# Tuning a nanobody against SixA, swap by swap

The target is SixA, a phosphohistidine phosphatase from Desulfacinum: MRVYLMQHARPVPKEENPAQPLSPQGVGDAEAMGSRLAAAGVCPDVLFHSPKERAKETARIVREKLGGSGRMVERDDLAPLADPGSVLADLEAASGECLVVGHLPHLARLATRLLTGGLRDEPPLVKFEQGAVLCLVRDGEVWKVAWMLTPQWAAKA

The starting nanobody, numbered sequentially along its chain, is: QVQLVESGGGLVQAGGTLKLSCAASGSISSFETMAWYRQAPGKQRELVASINRDGRTKYADSVKGRFTISKDNAENTLYLRMNSLKPEDTAVYYCKAAEILRDKRVHYWGQGTQVTVSS

This is the structural model for those sequences.
């Protein structure tokens, strides 16, 4: 079973728009990432996203590139400073594949807890950047990194 | 609006057993996840055990082999059976449920029940 952890794509600055929707670069990055995930055969049953506009827009664009399947589901516990515990429990118990669009530091803490079997969430073991996707695979009772893709690499295809 | 009410907490000697219950005001069969959390004084709230809609469970390492989560859809009740209790298990225990409404995952919390384990 695989889980895809994605940091939202680049938003406009808060000073330009307090809702911080995706910038034109952020839209392009999300589209490129979605196309590369589609080419890799990524097909999650659900796309979780935080309530933030930048996360919702990222999930929507990626879902569209993946063929419009998979249910978009908003989660308050994907906020930047949320405790990763409830998301962690859901991922550990999940029977299907999901893509999670979230924020730092929450996403890095979540990834670190998964990789360490719940032992710790700091210091972070994964360096995310906006628009990057980390693929984790469950192997027995442990999680392992399968791959990580960044927008710079997606754009070269 | 779903309400969750915990019961079964109390004072128990180390090595003892307690069974916590969480009664829901409505049907629990549609919940995606139900869980027990605990919070000791001065510590963050932590997951103890969870059970999802298909019955799959997860436990914190500190309670594996001692605690058992279960639910009864007919009684709309979540349970936590706690065996071999240790002073480190002393905390307020909270029931949590989650469901999906209009494409949003919504969480419900109980008020908590105190568990105190004396040495």
């Amino acid at each position: 079973m695989r889980v895809y952890l994605m940091q939202h794509a680049r938003p406009v600055p808060k000073e330009e728009n307090p809702a911080q929707p995706l910038s034109p670069q952020g839209v392009g990055d999300a589209e490129a990432m979605g196309s590369r995930l589609a080419a890799a055969g990524v097909c999650p049953d659900v796309l979780f996203h935080s309530p933030k506009e930048r996360a919702k827009e990222t999930a929507r664009i990626v879902r569209e590139k993946l063929g419009g399947s998979g249910r978009m589901v908003e989660r308050d516990d994907l906020a930047p400073l949320a405790d990763p515990g409830s998301v962690l429990a859901d991922l550990e118990a999940a029977s299907g594949e999901c893509l999670v669009v979230g924020h730092l530091p929450h996403l890095a803490r979540l990834a670190t807890r998964l990789l360490t079997g719940g032992l710790r969430d700091e210091p972070p073991l994964v360096k995310f950047e906006q628009g990057a996707v980390l693929c984790l695979v469950r192997d027995g009772e442990v999680w392992k990194v399968a791959w990580m893709l960044t927008p710079q690499w997606a754009a070269k295809a | 609006q779903v309400q969750l009410v915990e019961s079964g907490g109390g004072l128990v000697q180390a090595g003892g057993t307690l069974k916590l219950s969480c009664a829901a005001s409505g049907s629990i069969s549609s919940f995606e996840t139900m869980a027990w959390y605990r919070q000791a004084p001065g510590k963050q709230r932590e997951l103890v055990a969870s059970i999802n809609r298909d019955g799959r469970t997860k436990y914190a390492d500190s309670v594996k082999g001692r605690f058992t989560i279960s639910k009864d859809n007919a009684e709309n009740t979540l349970y936590l059976r706690m065996n071999s209790l240790k002073p480190e298990d002393t905390a307020v225990y909270y029931c949590k449920a989650a469901e999906i409404l209009r494409d949003k995952r919504v969480h419900y919390w109980g008020q908590g029940t105190q568990v105190t384990v004396s040495s």

Every structure and binding change described here is a computational prediction, not an experimental observation.

## 1. What does Lys58Arg/Asp103His do?

This mutant scores below the starting nanobody, which remains the parent. The binder's CDR2 keeps a positive charge at 58, while CDR3 loses a negative one at 103. Neither design settles into a reliable position on SixA, so contacts cannot explain the drop.

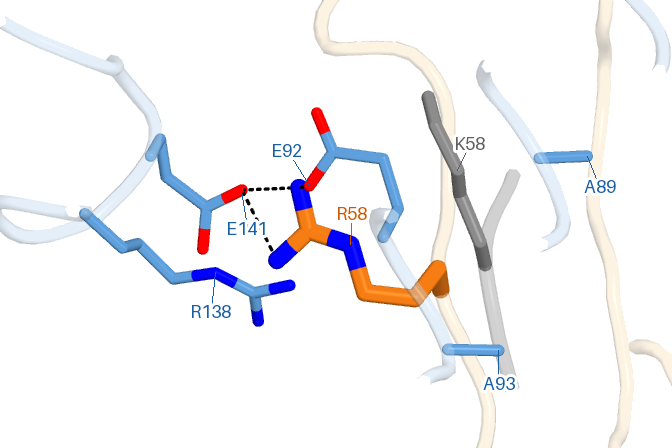
Lys58Arg near the target's Ala89, Glu92, Ala93, Arg138 and Glu141, with the old side chain gray, the new one orange and target residues blue. The close-ups each come from a single predicted structure, whose polar contacts are dashed; only those that persist from model to model count as bonds in the text.

## 2. How does Asp103Glu fare?

Predicted binding is reduced. The swap lengthens an acidic CDR3 side chain by one carbon and keeps its charge. The binder's placement is uncertain before and after.

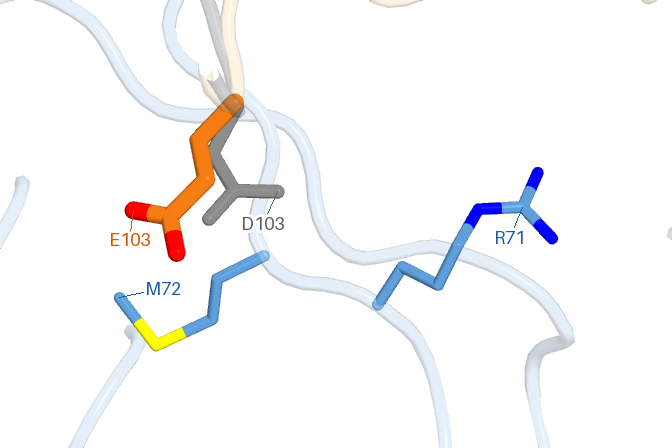
Asp103Glu beside the target's Arg71 and Met72.

## 3. What happens with Arg102Gly?

The swap is predicted to destabilize the complex. Glycine removes a positive charge from CDR3 and gives the backbone more freedom, but without a dependable pose neither effect can be tied to the loss.

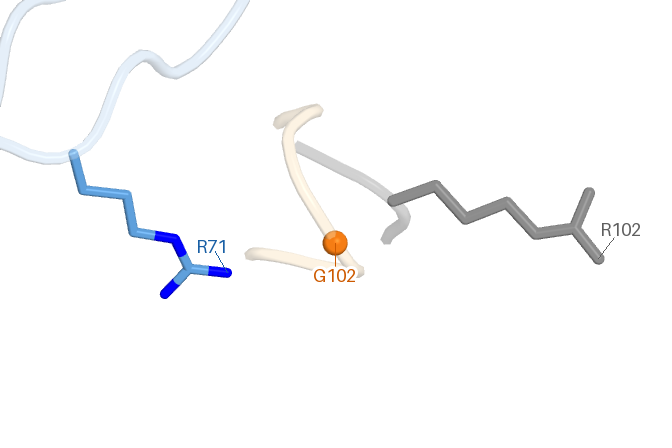
Arg102Gly next to the target's Arg71.

## 4. What about Ile100Thr?

The modelled interface deteriorates. Threonine keeps isoleucine's branched shape at this CDR3 position but is smaller and more polar. Where either touches SixA is unresolved.

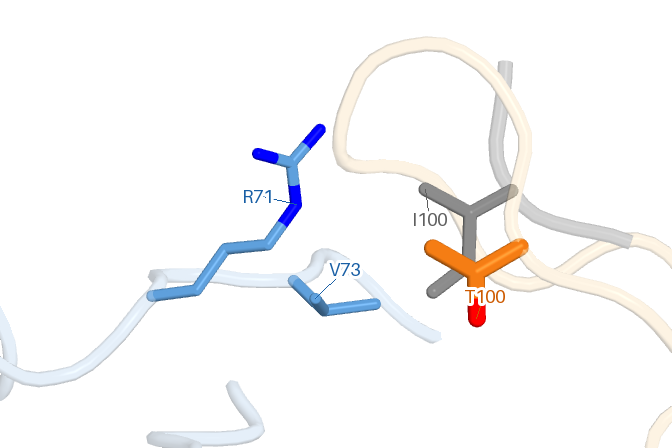
Ile100Thr with the target's Arg71 and Val73.

## 5. Does Arg105Lys make a difference?

It scores below the parent. Lysine preserves the charge in CDR3 while offering fewer hydrogen-bond donors, though the docking is too uncertain to say whether that matters.

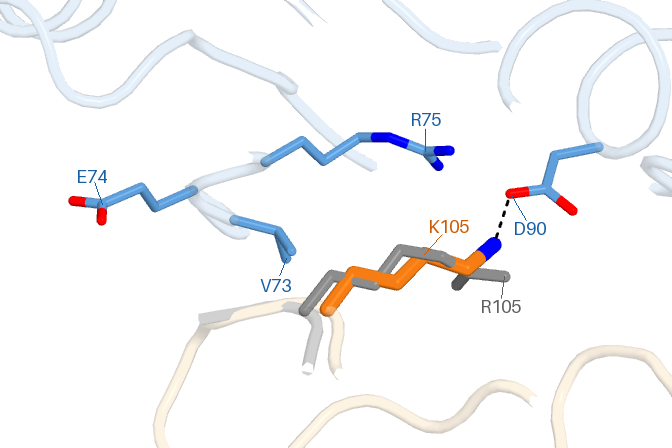
Arg105Lys near the target's Val73, Glu74, Arg75 and Asp90.

## 6. How does Thr33Val/Ile100Thr compare?

Predicted binding falls. Valine replaces a CDR1 hydroxyl with a methyl group, alongside the CDR3 threonine that already lost on its own. No trustworthy pose emerges.

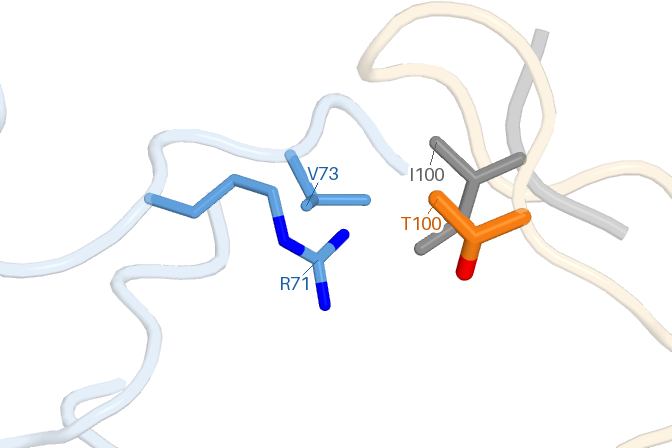
Ile100Thr in the double mutant, with the target's Arg71 and Val73.

## 7. What comes of Lys58Ser/Ile100Gln?

The pair is predicted to destabilize the complex. CDR2 trades a long, charged side chain for a short, neutral one, and CDR3 trades a hydrocarbon for an amide. The model still cannot place the binder with confidence.

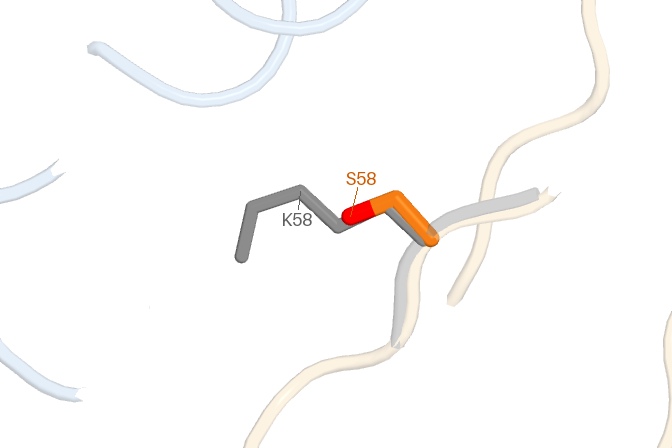
Lys58Ser, with the old binder laid onto the new pose and no target residue near enough to draw.

## 8. What is the effect of Lys96His/Lys104Asn?

This mutant scores below the parent. Two positive CDR3 side chains give way to largely neutral ones, with no reliable contacts to account for the result.

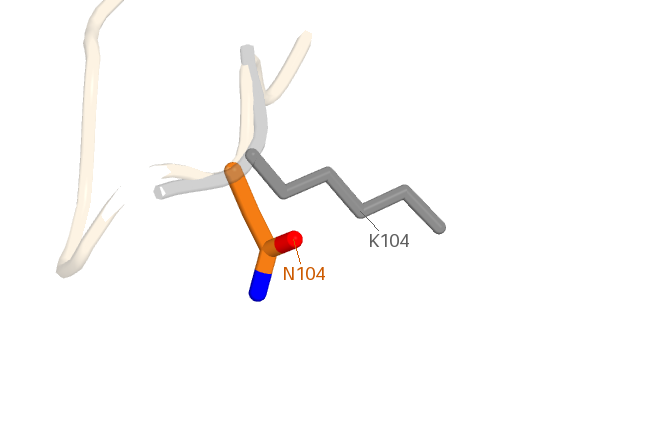
Lys104Asn, with the old binder superimposed on the new pose and no target residue within drawing range.

## 9. Where does Thr33Tyr/Ile100Ala land?

Predicted binding is reduced. CDR1 gains an aromatic ring while CDR3 loses hydrophobic bulk, and the binder's orientation remains unsettled.

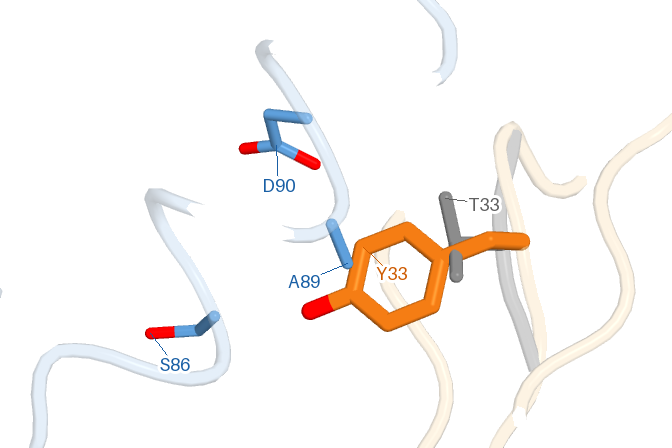
Thr33Tyr near the target's Ser86, Ala89 and Asp90, with the old binder laid onto the new pose.

## 10. How does Arg56Tyr/Ile100Thr do?

The modelled interface deteriorates, and the starting sequence is still the parent. A ring replaces a charge in CDR2, but the pose stays uncertain. Every mutant so far that makes binder position 100 smaller or more polar has lost ground, although only threonine has been tested alone.

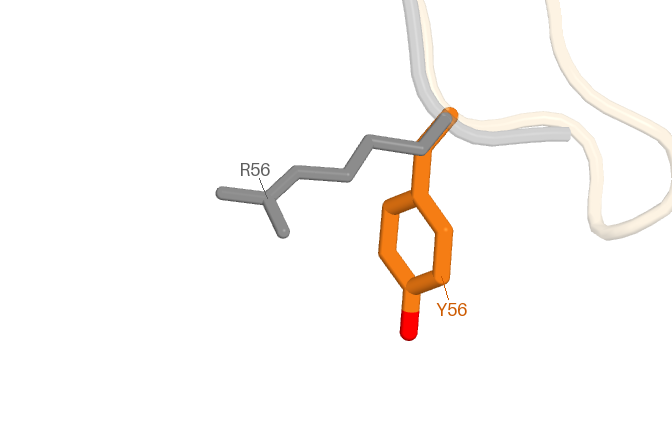
Arg56Tyr, with the old binder overlaid on the new pose and no target residue close enough to show.

## 11. What does Lys58Phe/Asp103Glu change?

Predicted binding is greatly improved, and this mutant becomes the parent. The nanobody now has a well-defined position. In CDR2, Phe58 rests against the target's Leu88, Ala89 and Glu92, along a helix. In CDR3, Glu103 makes a main-chain hydrogen bond to the backbone of the target's Glu74, on a strand.

Leucine, alanine and the carbon stem of glutamate offer a nonpolar surface that plausibly suits a ring better than a lysine. Asp103Glu lost on its own, so adding Phe58 is what turns the result around. Phe58 is never tested alone, however, so the gain may need both swaps.

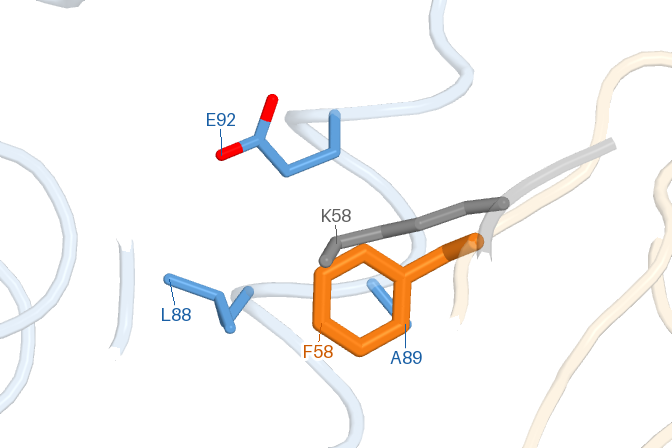
Lys58Phe with the target's Leu88, Ala89 and Glu92.

## 12. What follows from Phe58Val/Arg105Tyr?

The pair is predicted to stabilize the complex, and both swaps carry forward. The binder's Arg105 forms a salt bridge with the target's Asp90, but also lies against the target's Arg75, putting two positive charges together. Tyr105 removes that pairing and hydrogen-bonds to Asp90. It keeps both the packing on Arg75 and a backbone bond to the target's Glu74.

At binder position 58, the smaller valine leaves the target's Leu88 and Ala89 and touches Glu92 and Ala93. Elsewhere, the binder's Asn52 now meets the target's Ala93, and its Asp54 and Lys96 hydrogen-bond to the target's Ser95 and Ser86, respectively. The binder's Thr33 loses a bond to Asp90. Relief of charge repulsion is a reasonable explanation for the gain, but the two swaps cannot be separated.

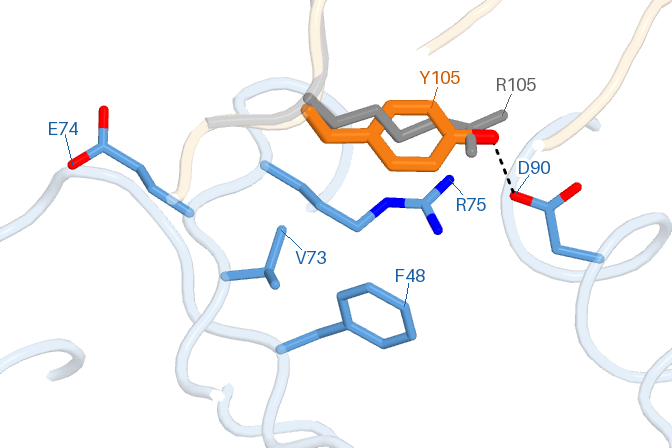
Arg105Tyr among the target's Phe48, Val73, Glu74, Arg75 and Asp90.

## 13. How does Ile100Ala/Glu103His play out?

It scores far below the parent, which is kept. In the parent's CDR3, Ile100 leans on the target's Val73 and Glu103 bonds to the backbone of the target's Glu74. The mutant loses its well-defined pose altogether.

Alanine may be too short to cover Val73. Histidine could in principle make the same backbone bond, but it changes the loop's charge and shape. Either swap, or both, could be responsible.

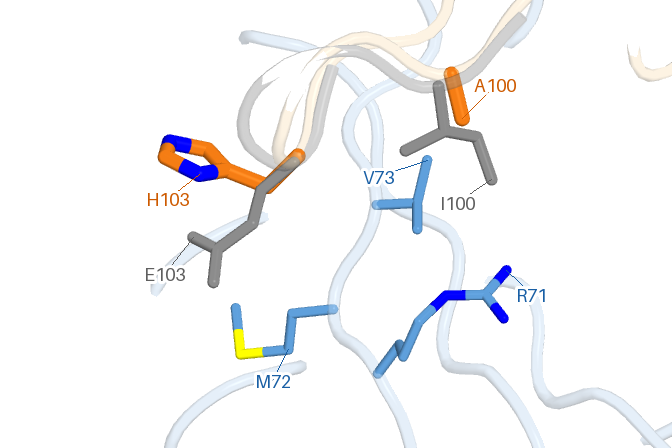
Ile100Ala and Glu103His with the target's Arg71, Met72 and Val73.

## 14. What does Ser50Ile do?

The modelled interface improves greatly, making this the new parent. Ser50, in the binder's CDR2, only grazes the target's Ala89. Isoleucine reaches both Ala89 and Ala93, one helical turn apart. Their small methyl groups leave room for a larger nonpolar partner, and filling that room is the likely source of the gain.

Hydrogen bonds also appear nearby. The binder's Thr33 regains the target's Asp90, its Asn52 reaches the target's Ser95, and its Arg56 bonds to the backbone of the target's Glu92. Since this is a single swap, it earns the credit, perhaps partly by seating its neighbors better.

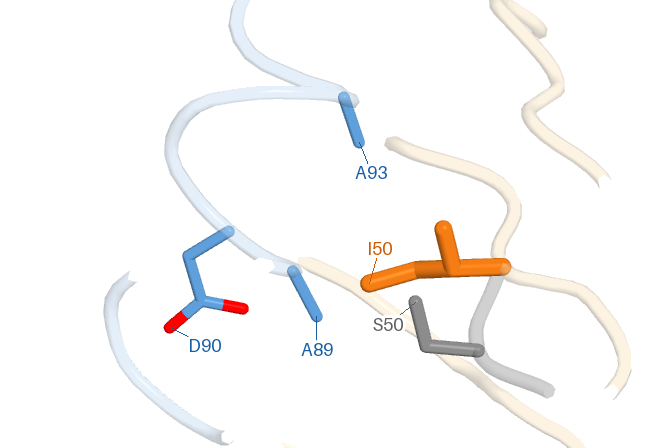
Ser50Ile with the target's Ala89, Asp90 and Ala93.

## 15. What happens with Asn52Ile/His107Arg?

Predicted binding is sharply reduced, so neither swap is kept. In CDR2, Asn52 lies against the target's Ala93 and hydrogen-bonds to both its backbone and the neighboring Ser95. Isoleucine cannot make those side-chain bonds and hardly reaches Ala93. The hydrogen bonds from the binder's Thr33, Asp54 and Arg56 disappear too.

The CDR3 change looks attractive in isolation. His107 has a hydrogen bond to the target's Asp77, whereas Arg107 packs against it and forms salt bridges with both Asp76 and Asp77. The binder's Lys104 also gains contact with the target's Glu74. The broken polar network probably outweighs these additions, though neither swap is tested alone.

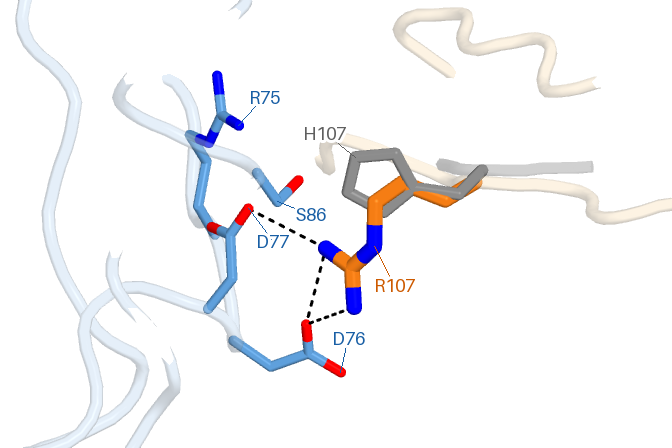
His107Arg near the target's Arg75, Asp76, Asp77 and Ser86.

## 16. Does Ile100Phe shift anything?

Predicted binding is essentially unchanged, and the parent keeps Ile100. Isoleucine touches the target's Val73, while the larger ring also reaches Val46, Phe48 and Arg71.

Meanwhile, the binder's Tyr105 loses the packing it has in the parent against Phe48 and Val73, and the binder's Lys104 loses a salt bridge to the target's Asp76. The two rings seem to compete for one hydrophobic patch, so the extra bulk redistributes contacts without a net benefit.

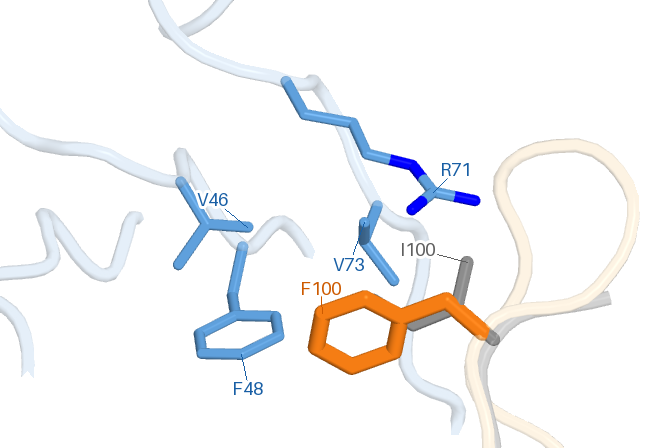
Ile100Phe with the target's Val46, Phe48, Arg71 and Val73.

## 17. How does Tyr105Glu fare?

The swap is predicted to destabilize the complex and is dropped. Glutamate keeps the backbone bond to the target's Glu74 and adds a salt bridge to the packing on Arg75. However, it gives up tyrosine's contacts with the target's Phe48 and Val73, and it replaces the hydrogen bond to Asp90 with a close pair of negative charges. The binder's Lys104 gains packing and a salt bridge with Glu74, while its His107 loses the bond to the target's Asp77.

Arginine and glutamate thus meet mirror-image problems at 105: each attracts one of the target's Arg75 and Asp90 and sits near a like charge on the other. Neutral tyrosine appears to suit both.

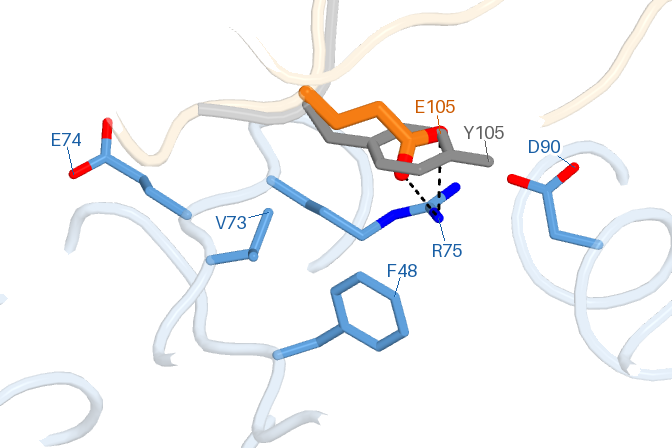
Tyr105Glu among the target's Phe48, Val73, Glu74, Arg75 and Asp90.

## The final design and what SixA favors

The best design is mutant 14, which carries Ser50Ile/Lys58Val/Asp103Glu/Arg105Tyr. It scores far above the starting nanobody and has a confidently predicted interface.

Its sequence is: QVQLVESGGGLVQAGGTLKLSCAASGSISSFETMAWYRQAPGKQRELVAIINRDGRTVYADSVKGRFTISKDNAENTLYLRMNSLKPEDTAVYYCKAAEILREKYVHYWGQGTQVTVSS

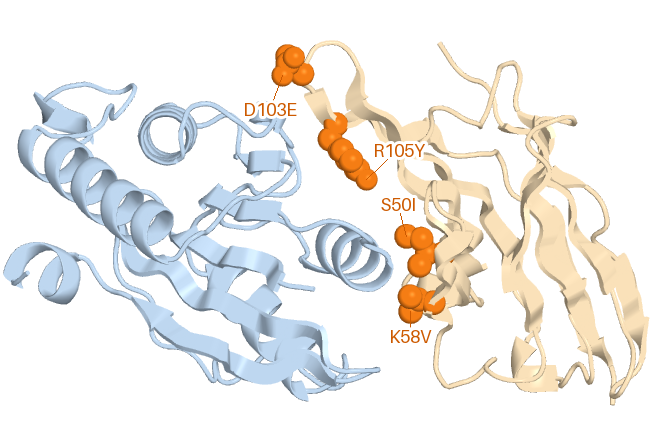
The whole final complex, with the target pale blue, the binder pale orange and side chains that differ from the start as orange spheres.

Along the target helix bearing Ala89, Glu92 and Ala93, the predictions favor nonpolar side chains. Isoleucine at binder position 50 is the clearest case, supported by valine at 58 and the framework's Leu47. Around that patch they favor keeping hydrogen-bonding groups: the binder's Thr33 for Asp90, Lys96 for Ser86, Asn52 and Asp54 for Ser95, and Arg56 for the Glu92 backbone.

On the target's strand, the models pair the backbone of Glu74 with the backbone of binder residues 103 and 105. They favor a sizeable hydrophobe at binder position 100 over Val73, with phenylalanine doing no better than isoleucine. At 105 they favor tyrosine, which covers the target's Phe48, Val73 and Arg75 while bonding to Asp90. At the edges, the binder's Lys104, His107 and Lys64 meet the target's acidic Asp76, Asp77 and Glu141, respectively.

The predictions argue against a charge at binder position 105 and, less directly, against shrinking 100 or making 52 hydrophobic. They also caution against counting on new salt bridges, which here do not make up for lost packing and hydrogen bonds.